# Side-chain swaps in a minibinder against a cyanobacterial glyoxalase-domain protein

The target is a glyoxalase/fosfomycin resistance/dioxygenase domain-containing protein from Cyanophyceae: MVKINMQYNSIIITIATVNFDNIVSFYTQLLEQKPKKLIPHIYAEFQISGLKLGIFKPKSANEPEFVTYVQSPLSLCLEVNNLETAISHLTSLGCTPPGAISTASHGQEIYAYDPDGNRLILHQSHQEGTGNREQGTGNREQANIITTDN

The starting design is a 68-residue minibinder: GIESKRIILHVRLDGSIRVRVRVRDDTREREATFLIRPDGNIEIESYRAESEEEVIALLEIVLRRFAQ

A model of the two together, with the target as the first chain:
């Protein structure tokens, strides 16, 4: 067993955007909550269950550095109660998912994109307790619990 | 060679975060799935890697990128 000796208080994703008001408005409507922190035109922070999502406007001198993040290999996956309702909601925000719903290991999902082109995954879990083989195929190995001090 | 990464952060309704990390280069692929619980404990749910060191390296990518 190997213990990671890192201290942390929270998990946060940050998004840099030159379209600050537009992006903050998008996430406010998508998440149906106002930012927990808001510095107008500079920084906004949302709490999505166990994750913090920070949105910031880079200083003008740094804008070229941040524009290249549109092709990030990172995807934020949001659990939703009803995938069809979430797709309708995105459509009303002008961000209709371009593809179709597909099967994932624990449910169904669809790729979506915010107005800056950052990828999102909307995921709806299978209903537990109906027990089909295809719903329960999780690959599991004996896991060691790795704890950080904080 | 060329190395690609794929990271998916799945924010679950119970407050946990499932993180899938895959790193691939010209010769091989390594991946792991971690569950970050609300109390801060991290579990290894699954992995495909050749050594413990590689699994730790995948976790370090996650924590350096996203932990505060």
């Amino acid at each position: 067993m190997v213990k990671i000796n890192m201290q942390y208080n929270s998990i946060i994703i940050t998004i840099a955007t030159v379209n600050f008001d537009n992006i903050v408005s998008f996430y406010t409507q998508l998440l149906e909550q106002k930012p927990k922190k808001l510095i107008p035109h500079i920084y906004a922070e949302f709490q999505i269950s166990g994750l913090k999502l920070g949105i910031f406007k880079p200083k003008s001198a740094n804008e070229p550095e941040f524009v290249t993040y549109v092709q990030s290999p990172l995807s934020l996956c949001l659990e939703v109660n009803n995938l069809e309702t979430a797709i309708s909601h995105l459509t009303s925000l002008g961000c209709t998912p371009p593809g179709a719903i597909s099967t994932a290991s624990h449910g169904q999902e669809i790729y979506a994109y915010d107005p800056d082109g950052n990828r999102l995954i909307l995921h709806q879990s299978h209903q537990e307790g109906t027990g089909n083989r295809e719903q329960g195929t999780g690959n599991r190995e004996q896991a060691n619990i790795i704890t950080t001090d904080n | 060679g060329i190395e690609s990464k794929r990271i998916i952060l799945h924010v679950r309704l119970d407050g946990s975060i499932r993180v899938r990390v895959r790193v691939r280069d010209d010769t091989r692929e390594r991946e792991a799935t971690f569950l970050i619980r609300p109390d801060g404990n991290i579990e290894i749910e699954s992995y495909r890697a050749e050594s413990e060191e590689e699994v730790i390296a995948l976790l370090e990518i996650v924590l350096r990128r996203f932990a505060q």

At the site, the binder's first strand pairs with the target strand carrying S75, C77 and E79. Its other strands meet target Y8, I11 and L51, while its helix and tail lie along the target's N-terminal stretch, from V2 to I13.

All structures and binding effects here are computed rather than measured. Each candidate carries one or more swaps in the template, the best binder so far, and is compared with it.

## 1. I36E

Is the interaction with the target likely to be reinforced by I36E?

No, it is predicted to be severely undermined. Binder I36, on the third strand, rests against target I11, and with glutamate there the binder has no reliable placement. The likely cost is putting a charge against a hydrocarbon side chain that cannot compensate for it.

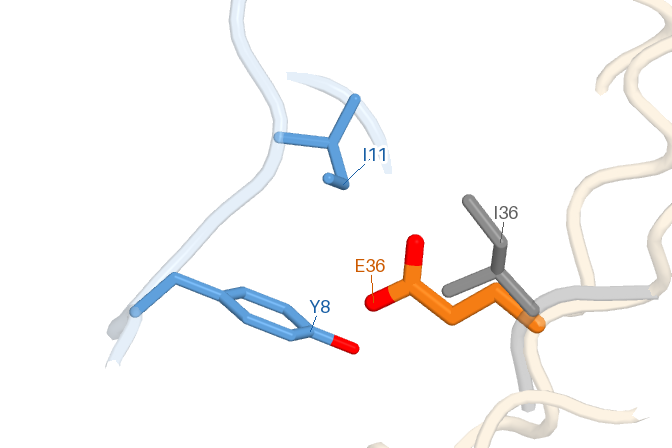
I36E laid onto the template's pose near target Y8 and I11, with the old side chain gray, the new one orange and target residues blue. In every panel, a dashed line is a polar contact in that particular model; the text follows the consensus of the predictions, so the two can differ.

## 2. R6I

How does R6I alter the way the binder recognises the target?

Predicted recognition worsens sharply. Binder R6, on the first strand, only grazes target P73, yet isoleucine leaves no convincing complex. So slight a contact does not explain the loss.

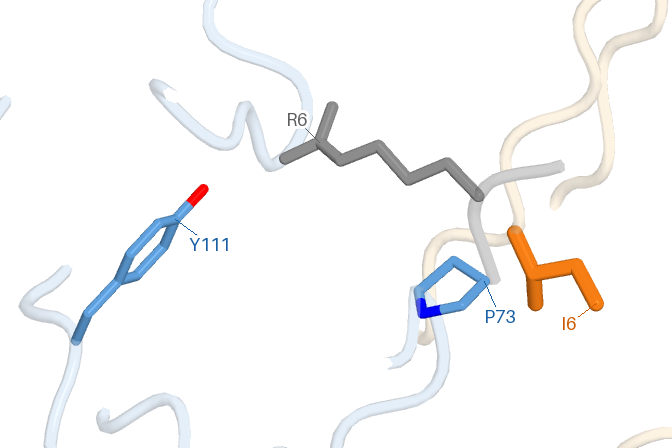
R6I with target P73 and Y111.

## 3. H10Y

Suppose H10Y is introduced into the binder. What happens to its binding?

It is expected to weaken greatly. Binder H10, on the first strand, lies against target C77, E79 and H123 and hydrogen-bonds to that glutamate. The candidate's position is uncertain, perhaps because the longer tyrosine cannot fit the same space while keeping the bond.

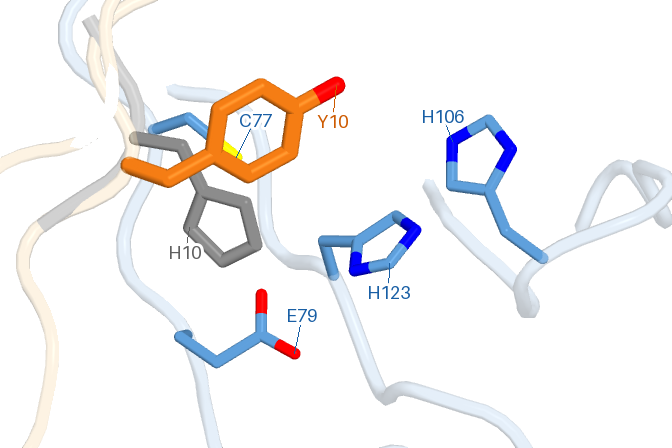
H10Y with target C77, E79, H106 and H123.

## 4. Q68N

Is binding to the target enhanced by Q68N?

No, predicted binding is diminished. The binder's terminal Q68 pairs its backbone with target N9 and S10, makes a further hydrogen bond to that serine and leans on target I12. Asparagine gives no dependable arrangement. It keeps the amide but is a carbon shorter, which suggests that reach matters.

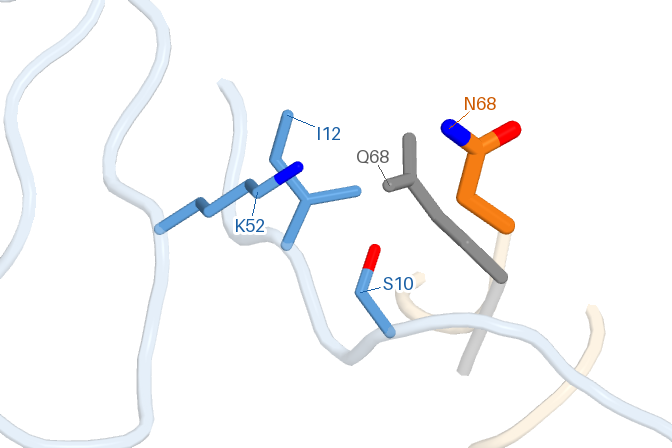
Q68N with target S10, I12 and K52.

## 5. I7Y

Does I7Y make the binder stick better to the target?

Yes, it improves predicted binding. Tyrosine keeps the first-strand backbone bonds that isoleucine makes with target P73 and S75, although binder positions 7 and 9 both lose their packing against target L74. Tyrosine generally suits strands, but these contacts do not explain the gain. I7Y joins the template.

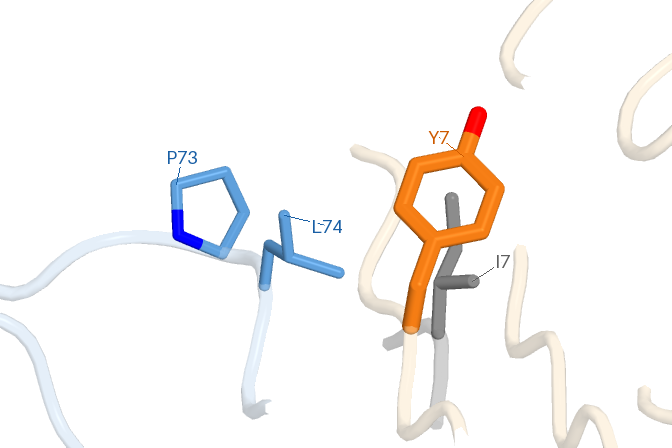
I7Y with target P73 and L74.

## 6. E43D/Q68I

Would you estimate that E43D/Q68I improves, impairs or maintains binding?

It is predicted to impair binding badly. Binder E43, on the fourth strand, just brushes target M1, whereas binder Q68 engages target N9, S10 and I12. The candidate finds no clear position. Losing the glutamine amide or branching close to the backbone may contribute, but the swaps' effects cannot be separated.

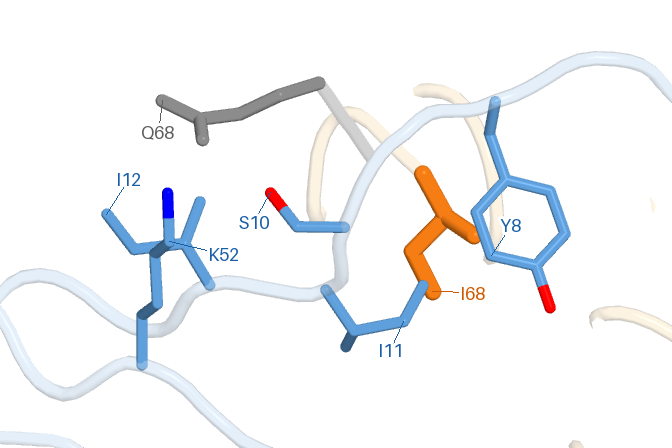
Q68I laid onto the template's pose near target S10, I12 and K52.

## 7. R12S/R48N

Is R12S/R48N likely to reinforce the interaction?

No, the modelled interaction is heavily undermined. Binder R12, on the first strand, has a backbone hydrogen bond with target S49, while binder R48, on the fourth, has no lasting target contact. No trustworthy complex emerges after the swaps, and the contacts do not reveal which is responsible.

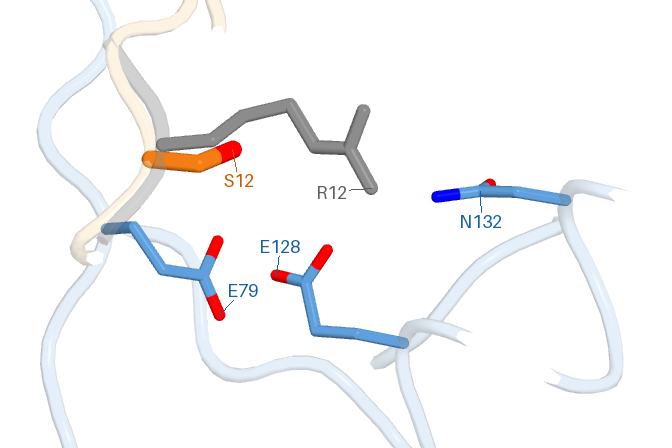
R12S laid onto the template's pose near target E79, E128 and N132.

## 8. R12H

How does R12H change recognition of the target?

Computed recognition becomes far worse. The template's backbone bond between binder R12 and target S49 gives way to an unresolved complex. A swap here can therefore do harm alone, though it does not follow that a positive charge is required. Perhaps a long, flexible chain fits better than a compact ring.

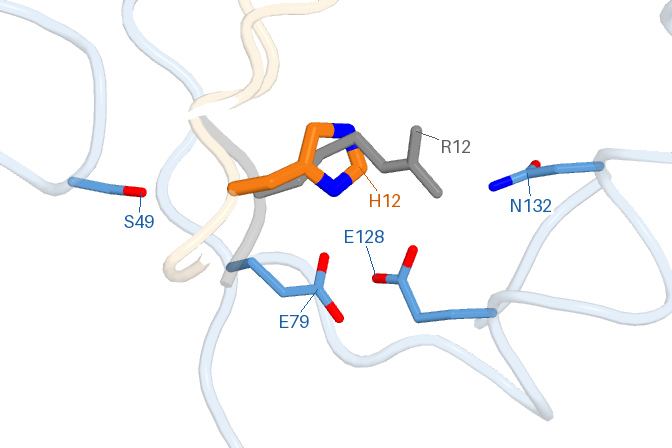
R12H laid onto the template's pose near target S49, E79, E128 and N132.

## 9. F66D

Suppose the binder carries F66D. What becomes of its binding?

It is predicted to weaken. Binder F66, in the helix, nestles against target I13 and L74 and pairs its backbone with target I12. Aspartate instead touches and hydrogen-bonds to target S10, and the binder shifts. Binder Y7 gains contact with target P73 and L74, and binder F34 with target I4, but contacts elsewhere with target I11, S49 and L51 are lost. The new polar bond apparently cannot replace a hydrophobic anchor.

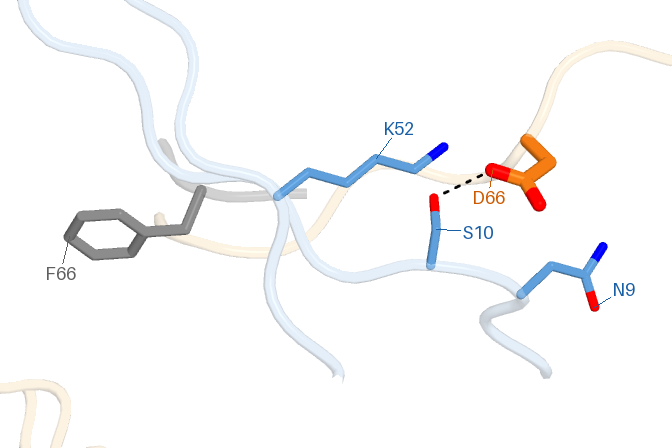
F66D, with the old binder laid onto the new pose, near target N9, S10 and K52.

## 10. L13F/R65M

Does the L13F/R65M candidate show enhanced binding?

No, predicted binding is greatly diminished. Binder L13, in the loop after the first strand, sits against target E79, and binder R65, in the helix, skims target L74. The candidate cannot be placed with confidence. A bulky nonpolar ring may sit poorly beside the glutamate, though R65M could equally be responsible.

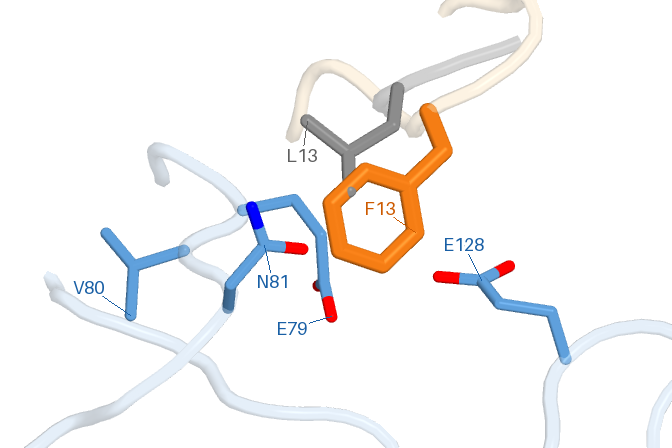
L13F laid onto the template's pose near target E79, V80, N81 and E128.

## 11. I17Y/R22G

In your view, does I17Y/R22G help the binder stick?

No, it makes modelled binding much worse. On the binder's second strand, I17 fits against target I11, G50 and L51, while binder R22 has no regular partner on the target. The candidate lacks a well-defined pose. Tyrosine may crowd the nonpolar patch, and glycine may loosen the strand, but neither is tested alone.

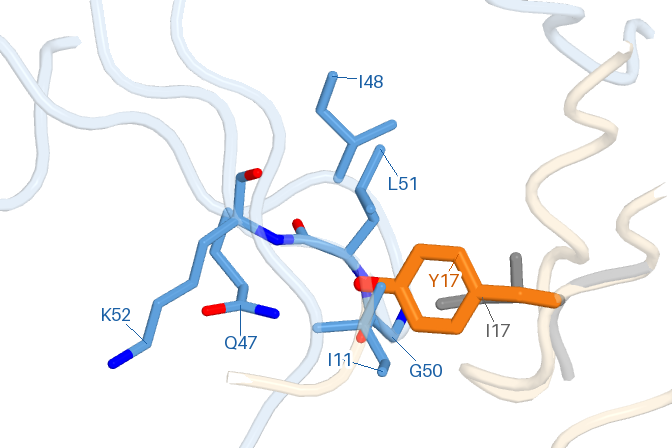
I17Y laid onto the template's pose near target I11, G50 and L51.

## 12. R48T/F66Y

Should R48T/F66Y be expected to improve, impair or maintain binding?

It is expected to impair binding severely. Binder R48 makes no persistent contact, whereas binder F66 rests on target I13 and L74. The swaps leave the complex uncertain. Burying tyrosine's hydroxyl among those hydrocarbons is a plausible cost, but both candidates that replace binder R48 fare badly, so that position may matter too.

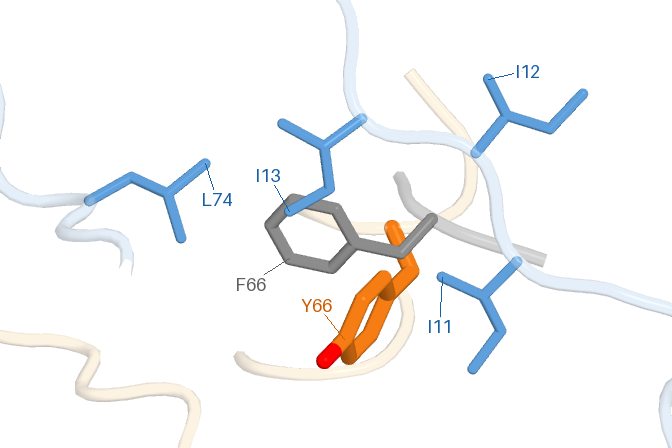
F66Y with target I11, I12, I13 and L74.

## 13. L13Q/I36F

Is the interaction likely to be reinforced by L13Q/I36F?

Yes, it is predicted to be reinforced. Binder Q13 keeps leucine's contact with target E79 and adds a hydrogen bond to target N81. Binder F36 retains target I11 and also reaches target Y8, although binder G40 loses its backbone bond to that tyrosine. An amide seems suited to the polar patch and a larger ring to the nonpolar one, but neither earns sole credit. Both swaps enter the template.

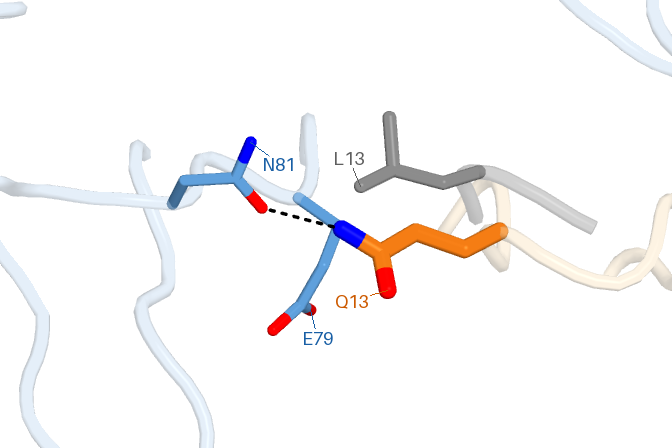
L13Q with target E79 and N81.

## 14. I17N/I42R

What does I17N/I42R do to recognition of the target?

Predicted recognition deteriorates steeply. Binder I17 covers target I11, G50 and L51, and binder I42, on the fourth strand, meets target Y8. With both replaced, no credible docking remains. Putting polar and charged groups into hydrophobic contacts is a likely cause, though each swap's share is unknown.

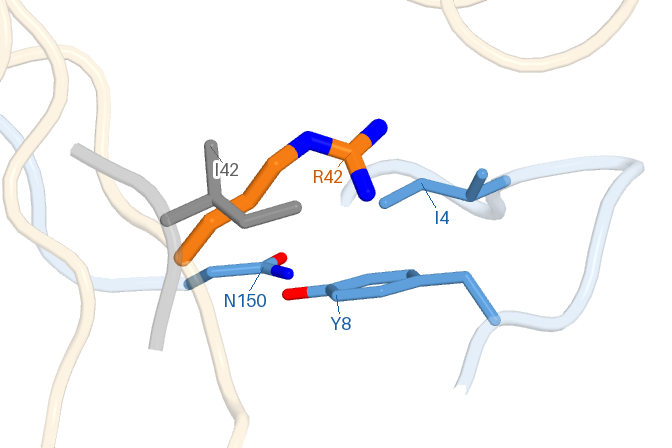
I42R laid onto the template's pose near target I4, Y8 and N150.

## 15. R12M/I44V

Suppose R12M/I44V is introduced. How does binding respond?

It is predicted to improve greatly. In the template, binder R12 has its backbone bond with target S49 but lies near the like-charged target R133. Neutral methionine scarcely meets that serine. On the fourth strand, binder I44 has no consistent contact in this template, whereas valine settles against target V2 and I4.

The binder also shifts. Its Q13 gains a hydrogen bond to target S125 and contact with target I146, its F36 gains a backbone bond with target Y8, and its Q68 loses one with target N9. Relief of charge repulsion and better nonpolar packing may both contribute. The pair is carried forward.

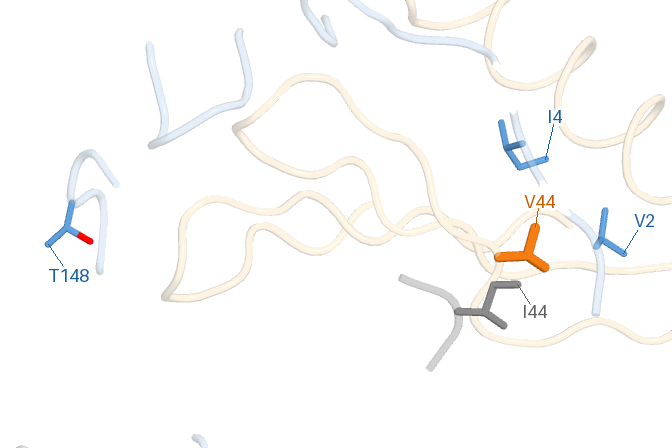
I44V with target V2, I4 and T148.

## 16. F66K

Is binding enhanced by F66K?

No, computed binding is sharply diminished. Lysine hardly reaches target I12, giving up phenylalanine's backbone pairing there and its packing against target I13 and L74. As the binder moves, its H10 loses packing against target E79, and its Q13 parts from target S125 and I146. Together with F66D, this suggests that the patch disfavors a charge of either sign.

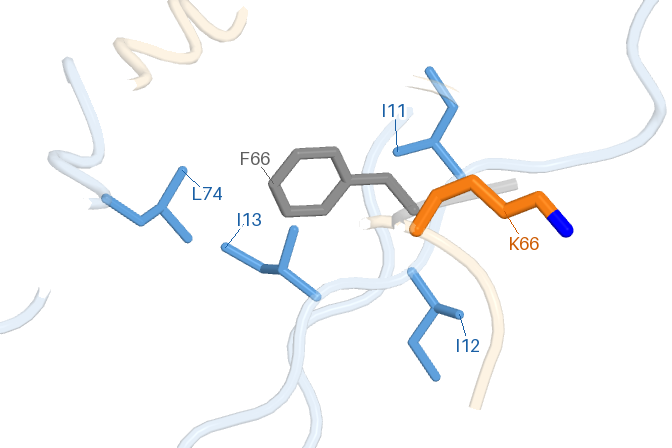
F66K with target I11, I12, I13 and L74.

## 17. Q68L

Does Q68L give the binder a better hold on the target?

No, predicted binding stays roughly where it is. Like glutamine, leucine pairs its backbone with target S10 and leans on target I12. The amide thus seems dispensable in this template, provided the side chain can still make that contact. The template keeps Q68.

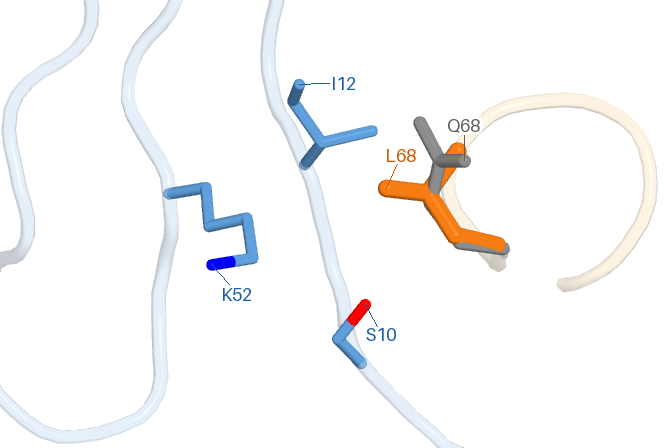
Q68L with target S10, I12 and K52.

## The resulting design and what the target wants

The best design is candidate 15, which carries I7Y/R12M/L13Q/I36F/I44V. It is predicted to bind far better than the start, through a confidently modelled interface.

Its sequence is: GIESKRYILHVMQDGSIRVRVRVRDDTREREATFLFRPDGNIEVESYRAESEEEVIALLEIVLRRFAQ

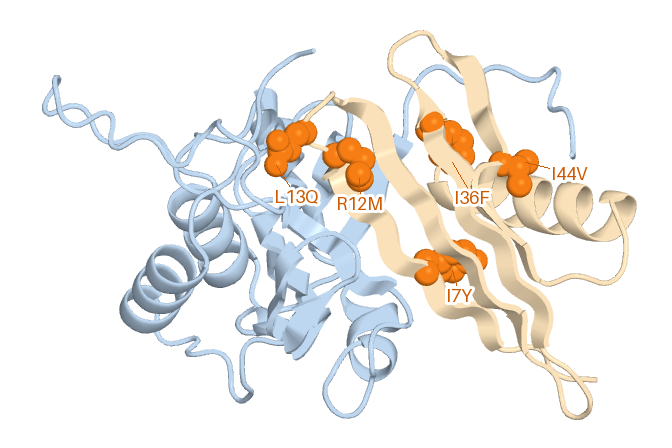
The whole final complex, with the target pale blue, the binder pale orange and side chains that differ from the start as orange spheres.

The predictions favor a first strand that pairs its backbone with target P73, S75 and C77, with tyrosine at binder position 7 and histidine at 10. Around target E79 they favor hydrogen-bonding side chains, supplied by binder H10 and Q13. Flexible, neutral methionine appears to suit binder position 12, although M12, Q13, F36 and V44 are each supported only as half of a pair.

Elsewhere the predictions favor hydrophobic side chains: binder I17 against target I11 and L51, binder F36 and I42 around target Y8, binder V44 against target V2 and I4, and binder F66 against target I13 and L74. Glutamine and leucine serve about equally at binder position 68.

They disfavor a negative charge at binder position 36, either charge at 66, isoleucine at 6, tyrosine at 10, histidine at 12 and the shorter asparagine at 68. Paired swaps also caution, less firmly, against polar groups at binder positions 17 and 42.